# Designing a minibinder against a strand and helix of alpha-galactosidase

A site that combines a β-strand with a neighboring helix poses two chemical problems. The strand's backbone needs hydrogen-bond partners, while the surrounding mix of nonpolar and charged side chains needs a matching surface. Here, a 78-residue minibinder faced such a site on an ecdysozoan alpha-galactosidase.

Target sequence, possibly a single domain of the protein: MDCVKYPRSCINENLYMEMADALVQGGYREAGYTNVHVDDCWMGRERDRASGRLVADPIRFPSGMRNLARYMHARGLKFGIYEDYGTKTCAGFPGSYGYLKVDADTFAEWEVDYLKLDGCNIDTDLMPKG

Starting binder: QSLFNRFIMAGIEKDENGNPIVVIYDANGDIVAVYDARGVLLYEAEDDDDQIDEAEIEFEYDENGRITAVEIPLRLKR

All structures and effects below came from a structural model and are plausible but untested predictions.

Initially, binder strand 6 paired with the target's backbone around L115 and L117, while binder strand 1 reached the target helix containing L100 and A104. Each mutant was made from, and compared with, the template, meaning the best binder so far.

## P73→I

Binder P73, in strand 6, rested against target Y114. Its replacement by isoleucine was disfavored by the calculation. No reliable binding pose emerged, so contacts could not explain the result, though proline's ring may have shaped the end of the strand.

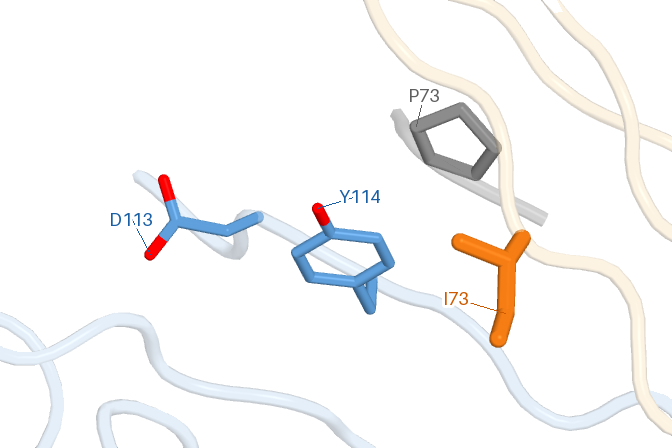
P73→I is overlaid on the template's pose near target D113 and Y114, with the old side chain gray, the new one orange and target residues blue. In every panel, a dashed line is a polar contact in that particular model; the text follows the consensus of the predictions, so the two can differ.

## A10→P, I12→R, E71→D and R75→K

In strand 1, A10 grazed target L100 and L117, and I12 touched target Y85. Binder E71 contacted target H37 and K116, while binder R75 formed a salt bridge with target D113. Together, the mutations were expected to hurt. The mutant could not be placed confidently; proline, lacking a backbone NH, may have disrupted strand 1.

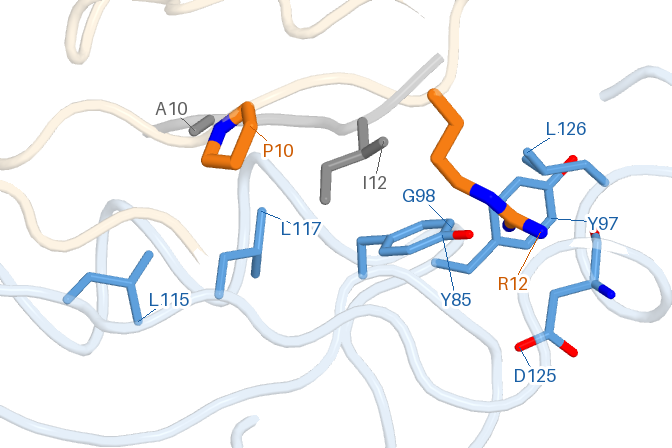
I12→R and A10→P are overlaid on the template's pose near target Y85, L115 and L117.

## F7→Y, I12→M, A27→E and V70→P

Binder F7 and I12 touched target A108 and Y85, respectively, while the backbones of binder A27 and V70 hydrogen-bonded to target K101 and L117. The calculation strongly disfavored this mutant and found no dependable pose. Proline in the pairing strand was a likely culprit, although it was not tested alone.

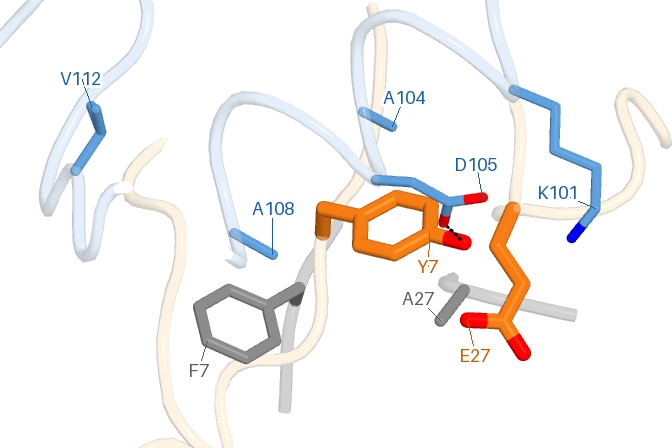
F7→Y and A27→E appear with target K101, A104 and A108.

## A10→Y, K14→Q, L74→T and R75→L

Binder A10 had only marginal contacts, and K14 met target L126. After strand 6, L74 nestled against target F107 and V112 through L115, while R75 paired with target D113. This combination was expected to hurt badly. Its pose was uncertain, but shrinking a nonpolar anchor and removing a salt-bridging charge could both have contributed.

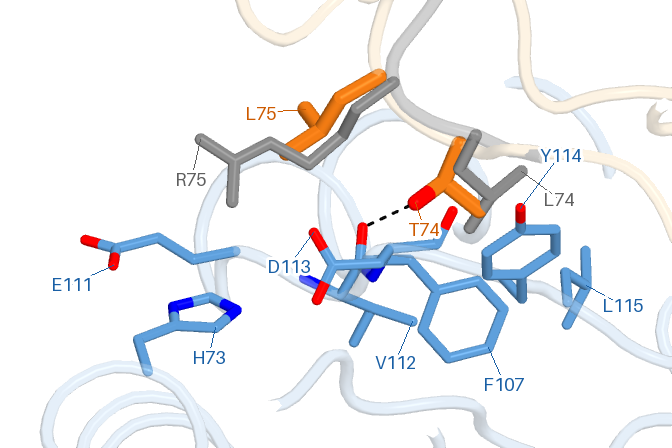
L74→T and R75→L are shown beside target F107, D113 and Y114.

## G29→L

Binder G29 sat in a loop with no steady target contact. Leucine was favored by the calculation, and this mutant became the template. The new side chain lay against target K101. Lysine has a hydrocarbon stem beneath its charged tip, so the gain probably came from covering nonpolar surface.

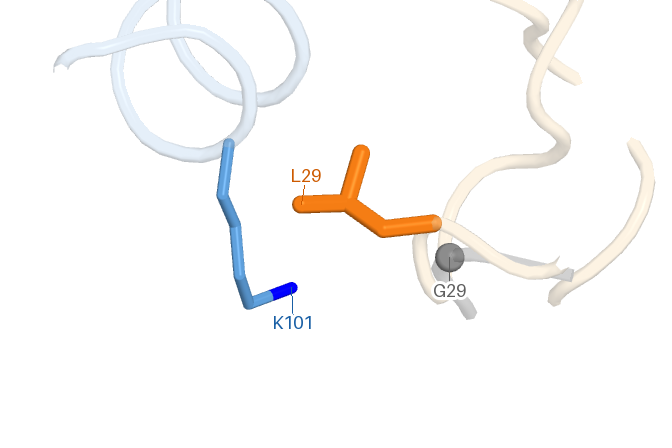
G29→L is shown next to target K101.

## I12→L and V70→D

Binder I12 now touched target Y85 and I122, while binder V70 both hydrogen-bonded to and packed against target L117. The pair was heavily disfavored. No trustworthy pose remained, plausibly because aspartate put a charge beside a leucine and is itself a poor strand former.

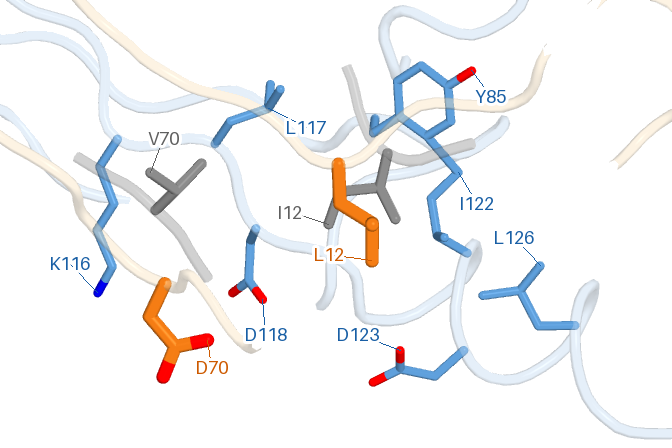
I12→L and V70→D appear with target Y85, L117 and I122.

## I12→E and E56→F

Binder I12 lay against target Y85 and I122, and loop residue E56 hydrogen-bonded to target Y114. These mutations were expected to hurt. The pose shifted: E12 only brushed target Y85 and M127, and F56 found no steady partner. Binder R75 gained packing, but M9 lost target L100 and V70 lost its packing on target L117, suggesting a looser nonpolar core.

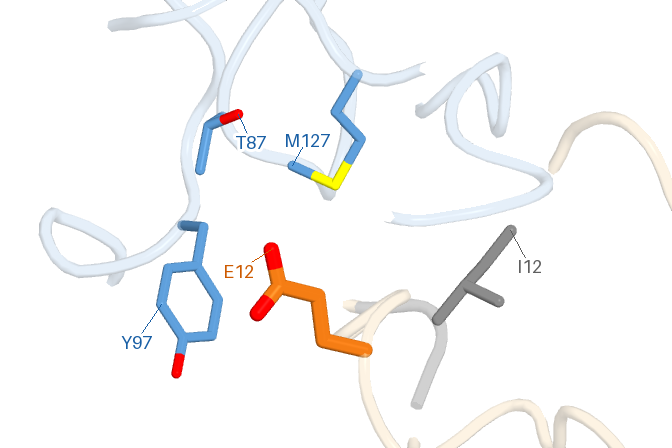
I12→E is shown near target T87, Y97 and M127, with the old binder overlaid on the new pose.

## A27→L and T68→K

Binder loop residue A27 skimmed target K101, and T68 in strand 6 paired with the backbone of target G119. The calculation favored this mutant, and both mutations were carried forward. L27 made a backbone hydrogen bond to target K101 and packed against target A104, while K68 kept the strand pairing. Binder M9 and E56 also gained packing. Better coverage of the helix was a plausible reason, although neither mutation was isolated.

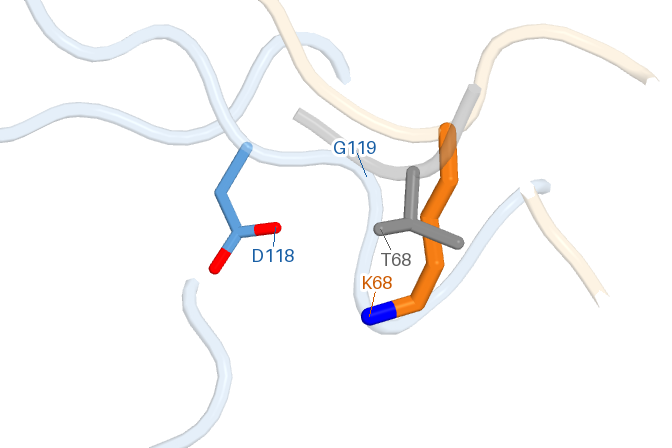
T68→K is shown beside target D118 and G119.

## F7→V, M9→Y, K14→R and E71→R

Binder M9 sat among target L100, D103, A104, F107 and L115. F7 touched target A108 and E111, K14 grazed target M127, and E71 lay against target K116. The set was expected to hurt considerably. Y9 and R14 added hydrogen bonds to target S96 and L126, respectively, but V7 kept only target A108, and R71 hardly reached target K116. Lost packing or like-charge repulsion may have outweighed the new bonds.

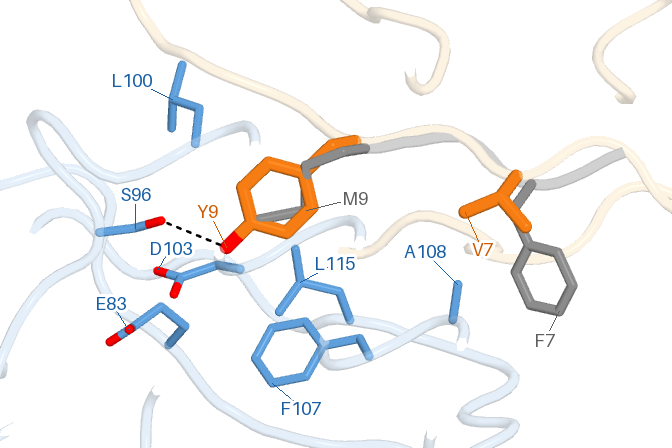
M9→Y and F7→V appear with target S96, L100, F107 and A108.

## Y25→L, L27→I, E56→D and E71→K

Binder Y25, in strand 2, covered target L100, and L27 met target K101 and A104. Binder E56 and E71 contacted target Y114 and K116, respectively. This mutant was strongly disfavored and yielded no convincing pose. Possible causes included aspartate's shorter reach and a lysine placed beside the target's own.

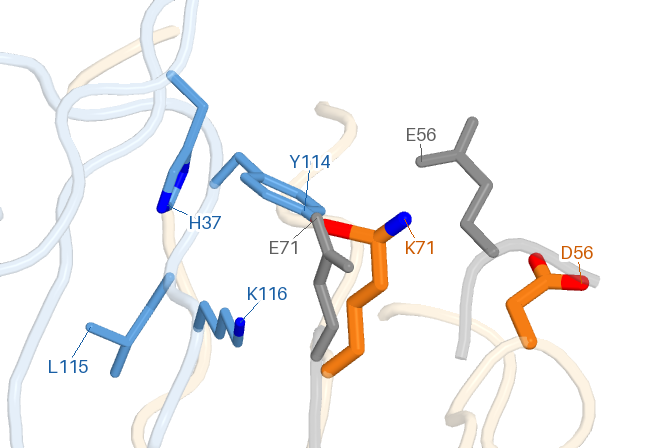
E71→K and E56→D are shown with target H37, Y114 and K116.

## G11→N, A37→S, E44→Q and I72→M

Binder G11, in strand 1, lightly touched target L100 and L117, and I72 paired with the backbone of target L115. Binder A37 and E44 had no steady target contacts. The combination was expected to help and became the template. Binder N11 and L29 now packed against target L100, M72 kept the backbone bond, and S37 and Q44 stayed out of contact. Covering that leucine may have supplied the gain, despite binder E60 approaching the like-charged target D118.

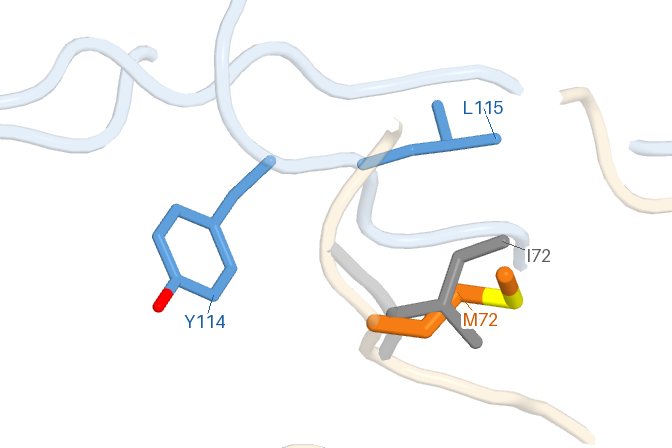
I72→M is shown beside target Y114 and L115.

## F7→V, M9→F, N19→T and E56→D

Binder F7 touched target F107 and A108, M9 bridged the target's helix and strand, and E56 bonded to target Y114; N19 had no steady partner. The calculation disfavored these mutations by a wide margin. F9 retained methionine's contacts, but V7 lost target F107, D56 lost target Y114, and binder R75 lost its salt bridge. The damage may therefore have arisen around the rim of the interface.

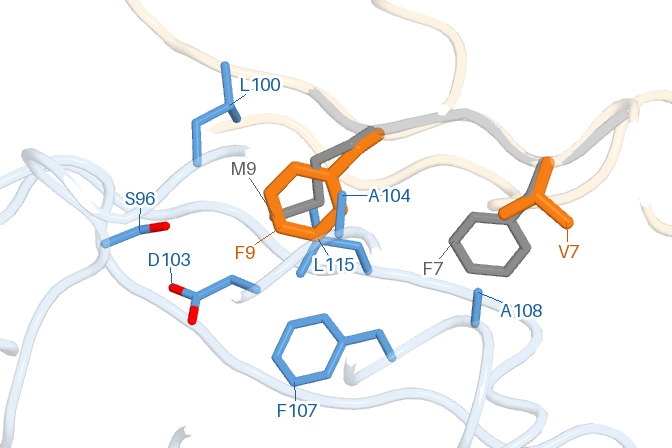
M9→F and F7→V appear among target L100, A104, F107 and A108.

## A10→I and L29→Y

Binder A10 just reached target L100, L115 and L117, while binder L29 covered target L100 and K101. The calculation was essentially indifferent, and the template stayed. I10 packed against target L115, and Y29 kept only target K101. Binder L3 and F4 gained contacts as M9 lost several, so gains and losses may have cancelled.

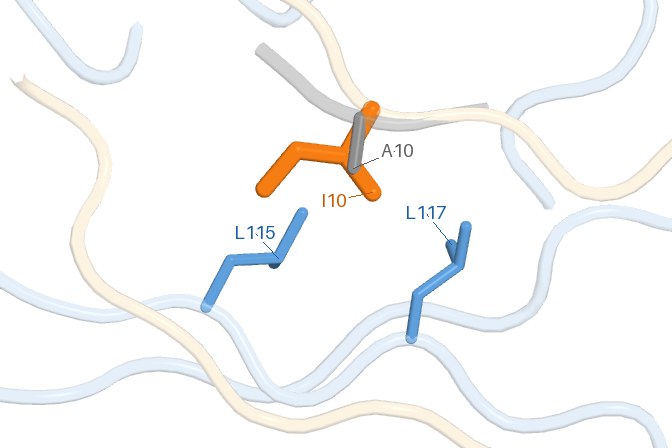
A10→I is shown with target L115 and L117.

## F7→Y and L74→Y

Both binder loop residues touched target F107, with F7 also meeting target A108 and L74 lying along target V112 through L115. The two tyrosines were expected to hurt greatly. Y74 gained contacts, including a hydrogen bond to the backbone of target A104, but Y7 lost target F107, and binder M9, L27 and E56 each lost an interaction. The added bulk may have displaced its neighbors.

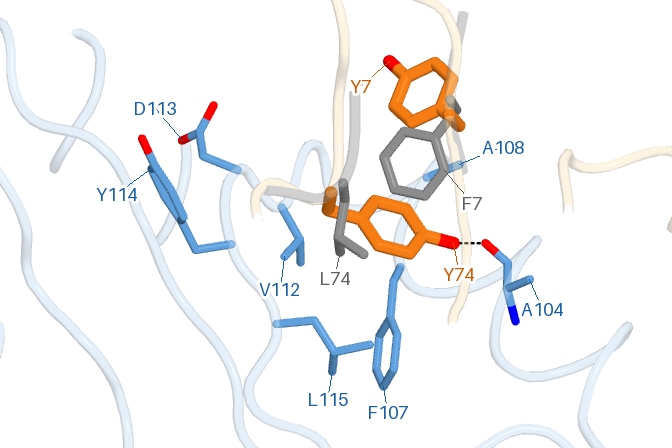
L74→Y and F7→Y appear with target A104, F107 and A108.

## E56→R

Binder E56 hydrogen-bonded to target Y114 and rested against it. Arginine here was disfavored by the calculation. R56 made no steady contact, suggesting that glutamate's reach and ability to accept a hydrogen bond suited this tyrosine. Phenylalanine and aspartate had lost the same contact.

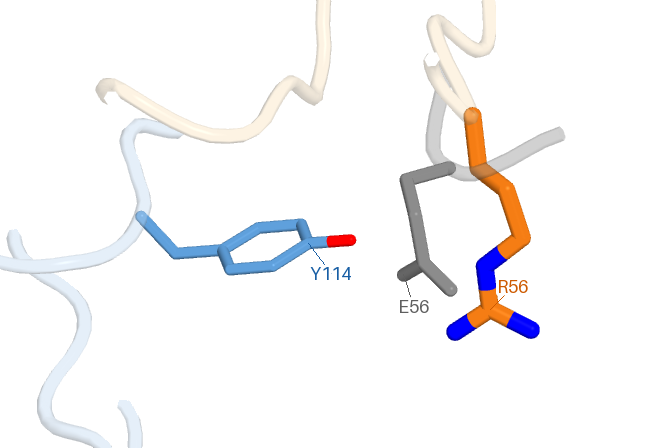
E56→R is shown near target Y114.

## E60→R and K68→Q

Binder E60, in strand 5, formed a salt bridge with target K116 but lay near target D118; K68 paired with target G119. The mutations were expected neither to help nor to hurt, and were not kept. Q68 preserved the backbone bond, while R60 had no steady contact. Losing an attraction and a repulsion together may have balanced out.

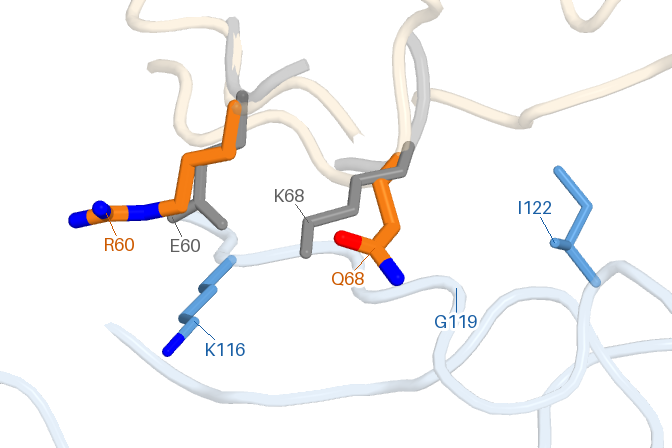
K68→Q and E60→R appear with target K116, G119 and I122.

## S2→R, A10→W, G18→V and L27→F

Binder S2 and G18 lacked steady contacts, A10 brushed the target's leucines, and L27 met target K101, A104 and A108. The calculation came out heavily against this mutant. With no reliable pose, the cause remained open, though the large aromatic rings may have crowded the interface.

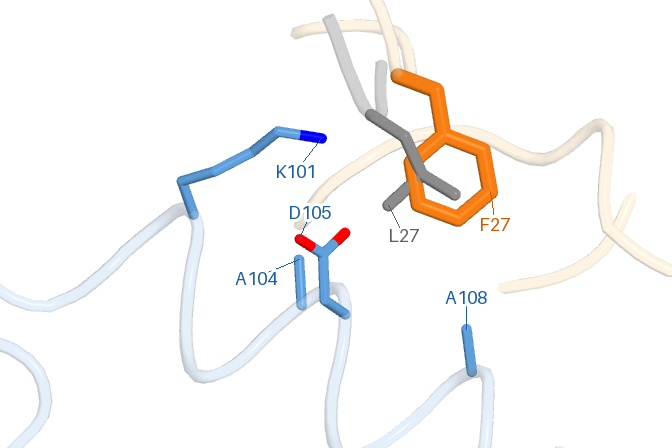
L27→F is shown beside target K101, A104, D105 and A108.

## M9→A and L29→G

Binder M9 spanned target L100, D103, A104, F107 and L115, and binder L29 covered target L100 and K101. Trimming both was expected to hurt severely. A9 retained only target L100, G29 had no steady contact, and binder L27 lost its backbone hydrogen bond. Lost nonpolar packing was the likely reason, consistent with the earlier gain from G29→L.

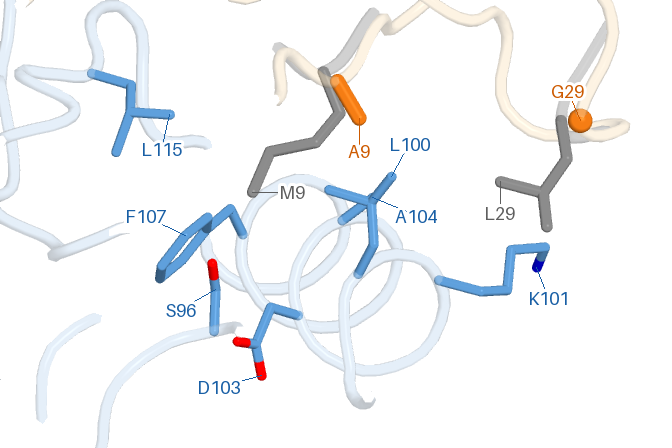
M9→A and L29→G appear with target L100, K101, F107 and L115.

## What this target wanted from a binder

The best design carried G11→N, A27→L, G29→L, A37→S, E44→Q, T68→K and I72→M. It was strongly favored over the start, and its interface was predicted with confidence.

Final binder: QSLFNRFIMANIEKDENGNPIVVIYDLNLDIVAVYDSRGVLLYQAEDDDDQIDEAEIEFEYDENGRIKAVEMPLRLKR

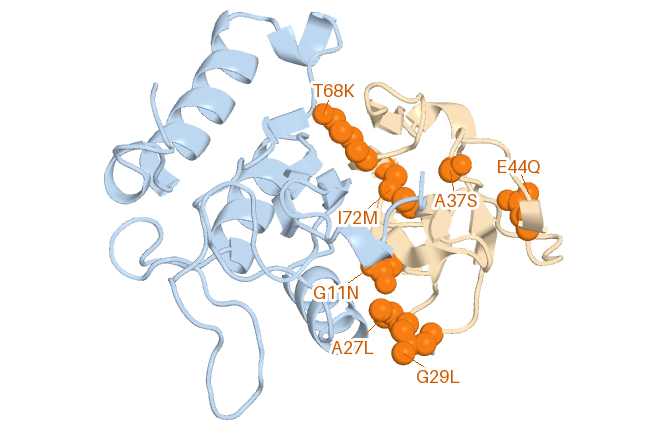
The final complex shows the target in pale blue and the binder in pale orange, with side chains changed from the start as orange spheres.

The predictions favored backbone pairing of binder positions 68, 70, 72 and 74 with target G119, L117, L115 and D113. Positions 68 and 72 tolerated different side chains, whereas proline was preferred to isoleucine at 73. Valine at 70 and leucine at 74 also appeared important, although they were changed only alongside other residues.

Over the target helix, the predictions favored medium-sized nonpolar side chains: methionine at binder position 9 and leucines at 27 and 29, supported by F7, N11 and Y25. Binder I12 covered target Y85 and L117. The favored polar contacts joined binder E56 to target Y114 and binder R75 to target D113. Single mutations gave the clearest support to binder L29, E56 and P73.

Mostly on the evidence of combined mutations, the predictions argued against proline at binder positions 10 or 70, charges at 12 or 70, positive residues at 56 or 71, a small side chain at 9, and aromatic rings at 9, 10, 27 or 74. Extra hydrogen bonds did not rescue mutants that gave up existing packing.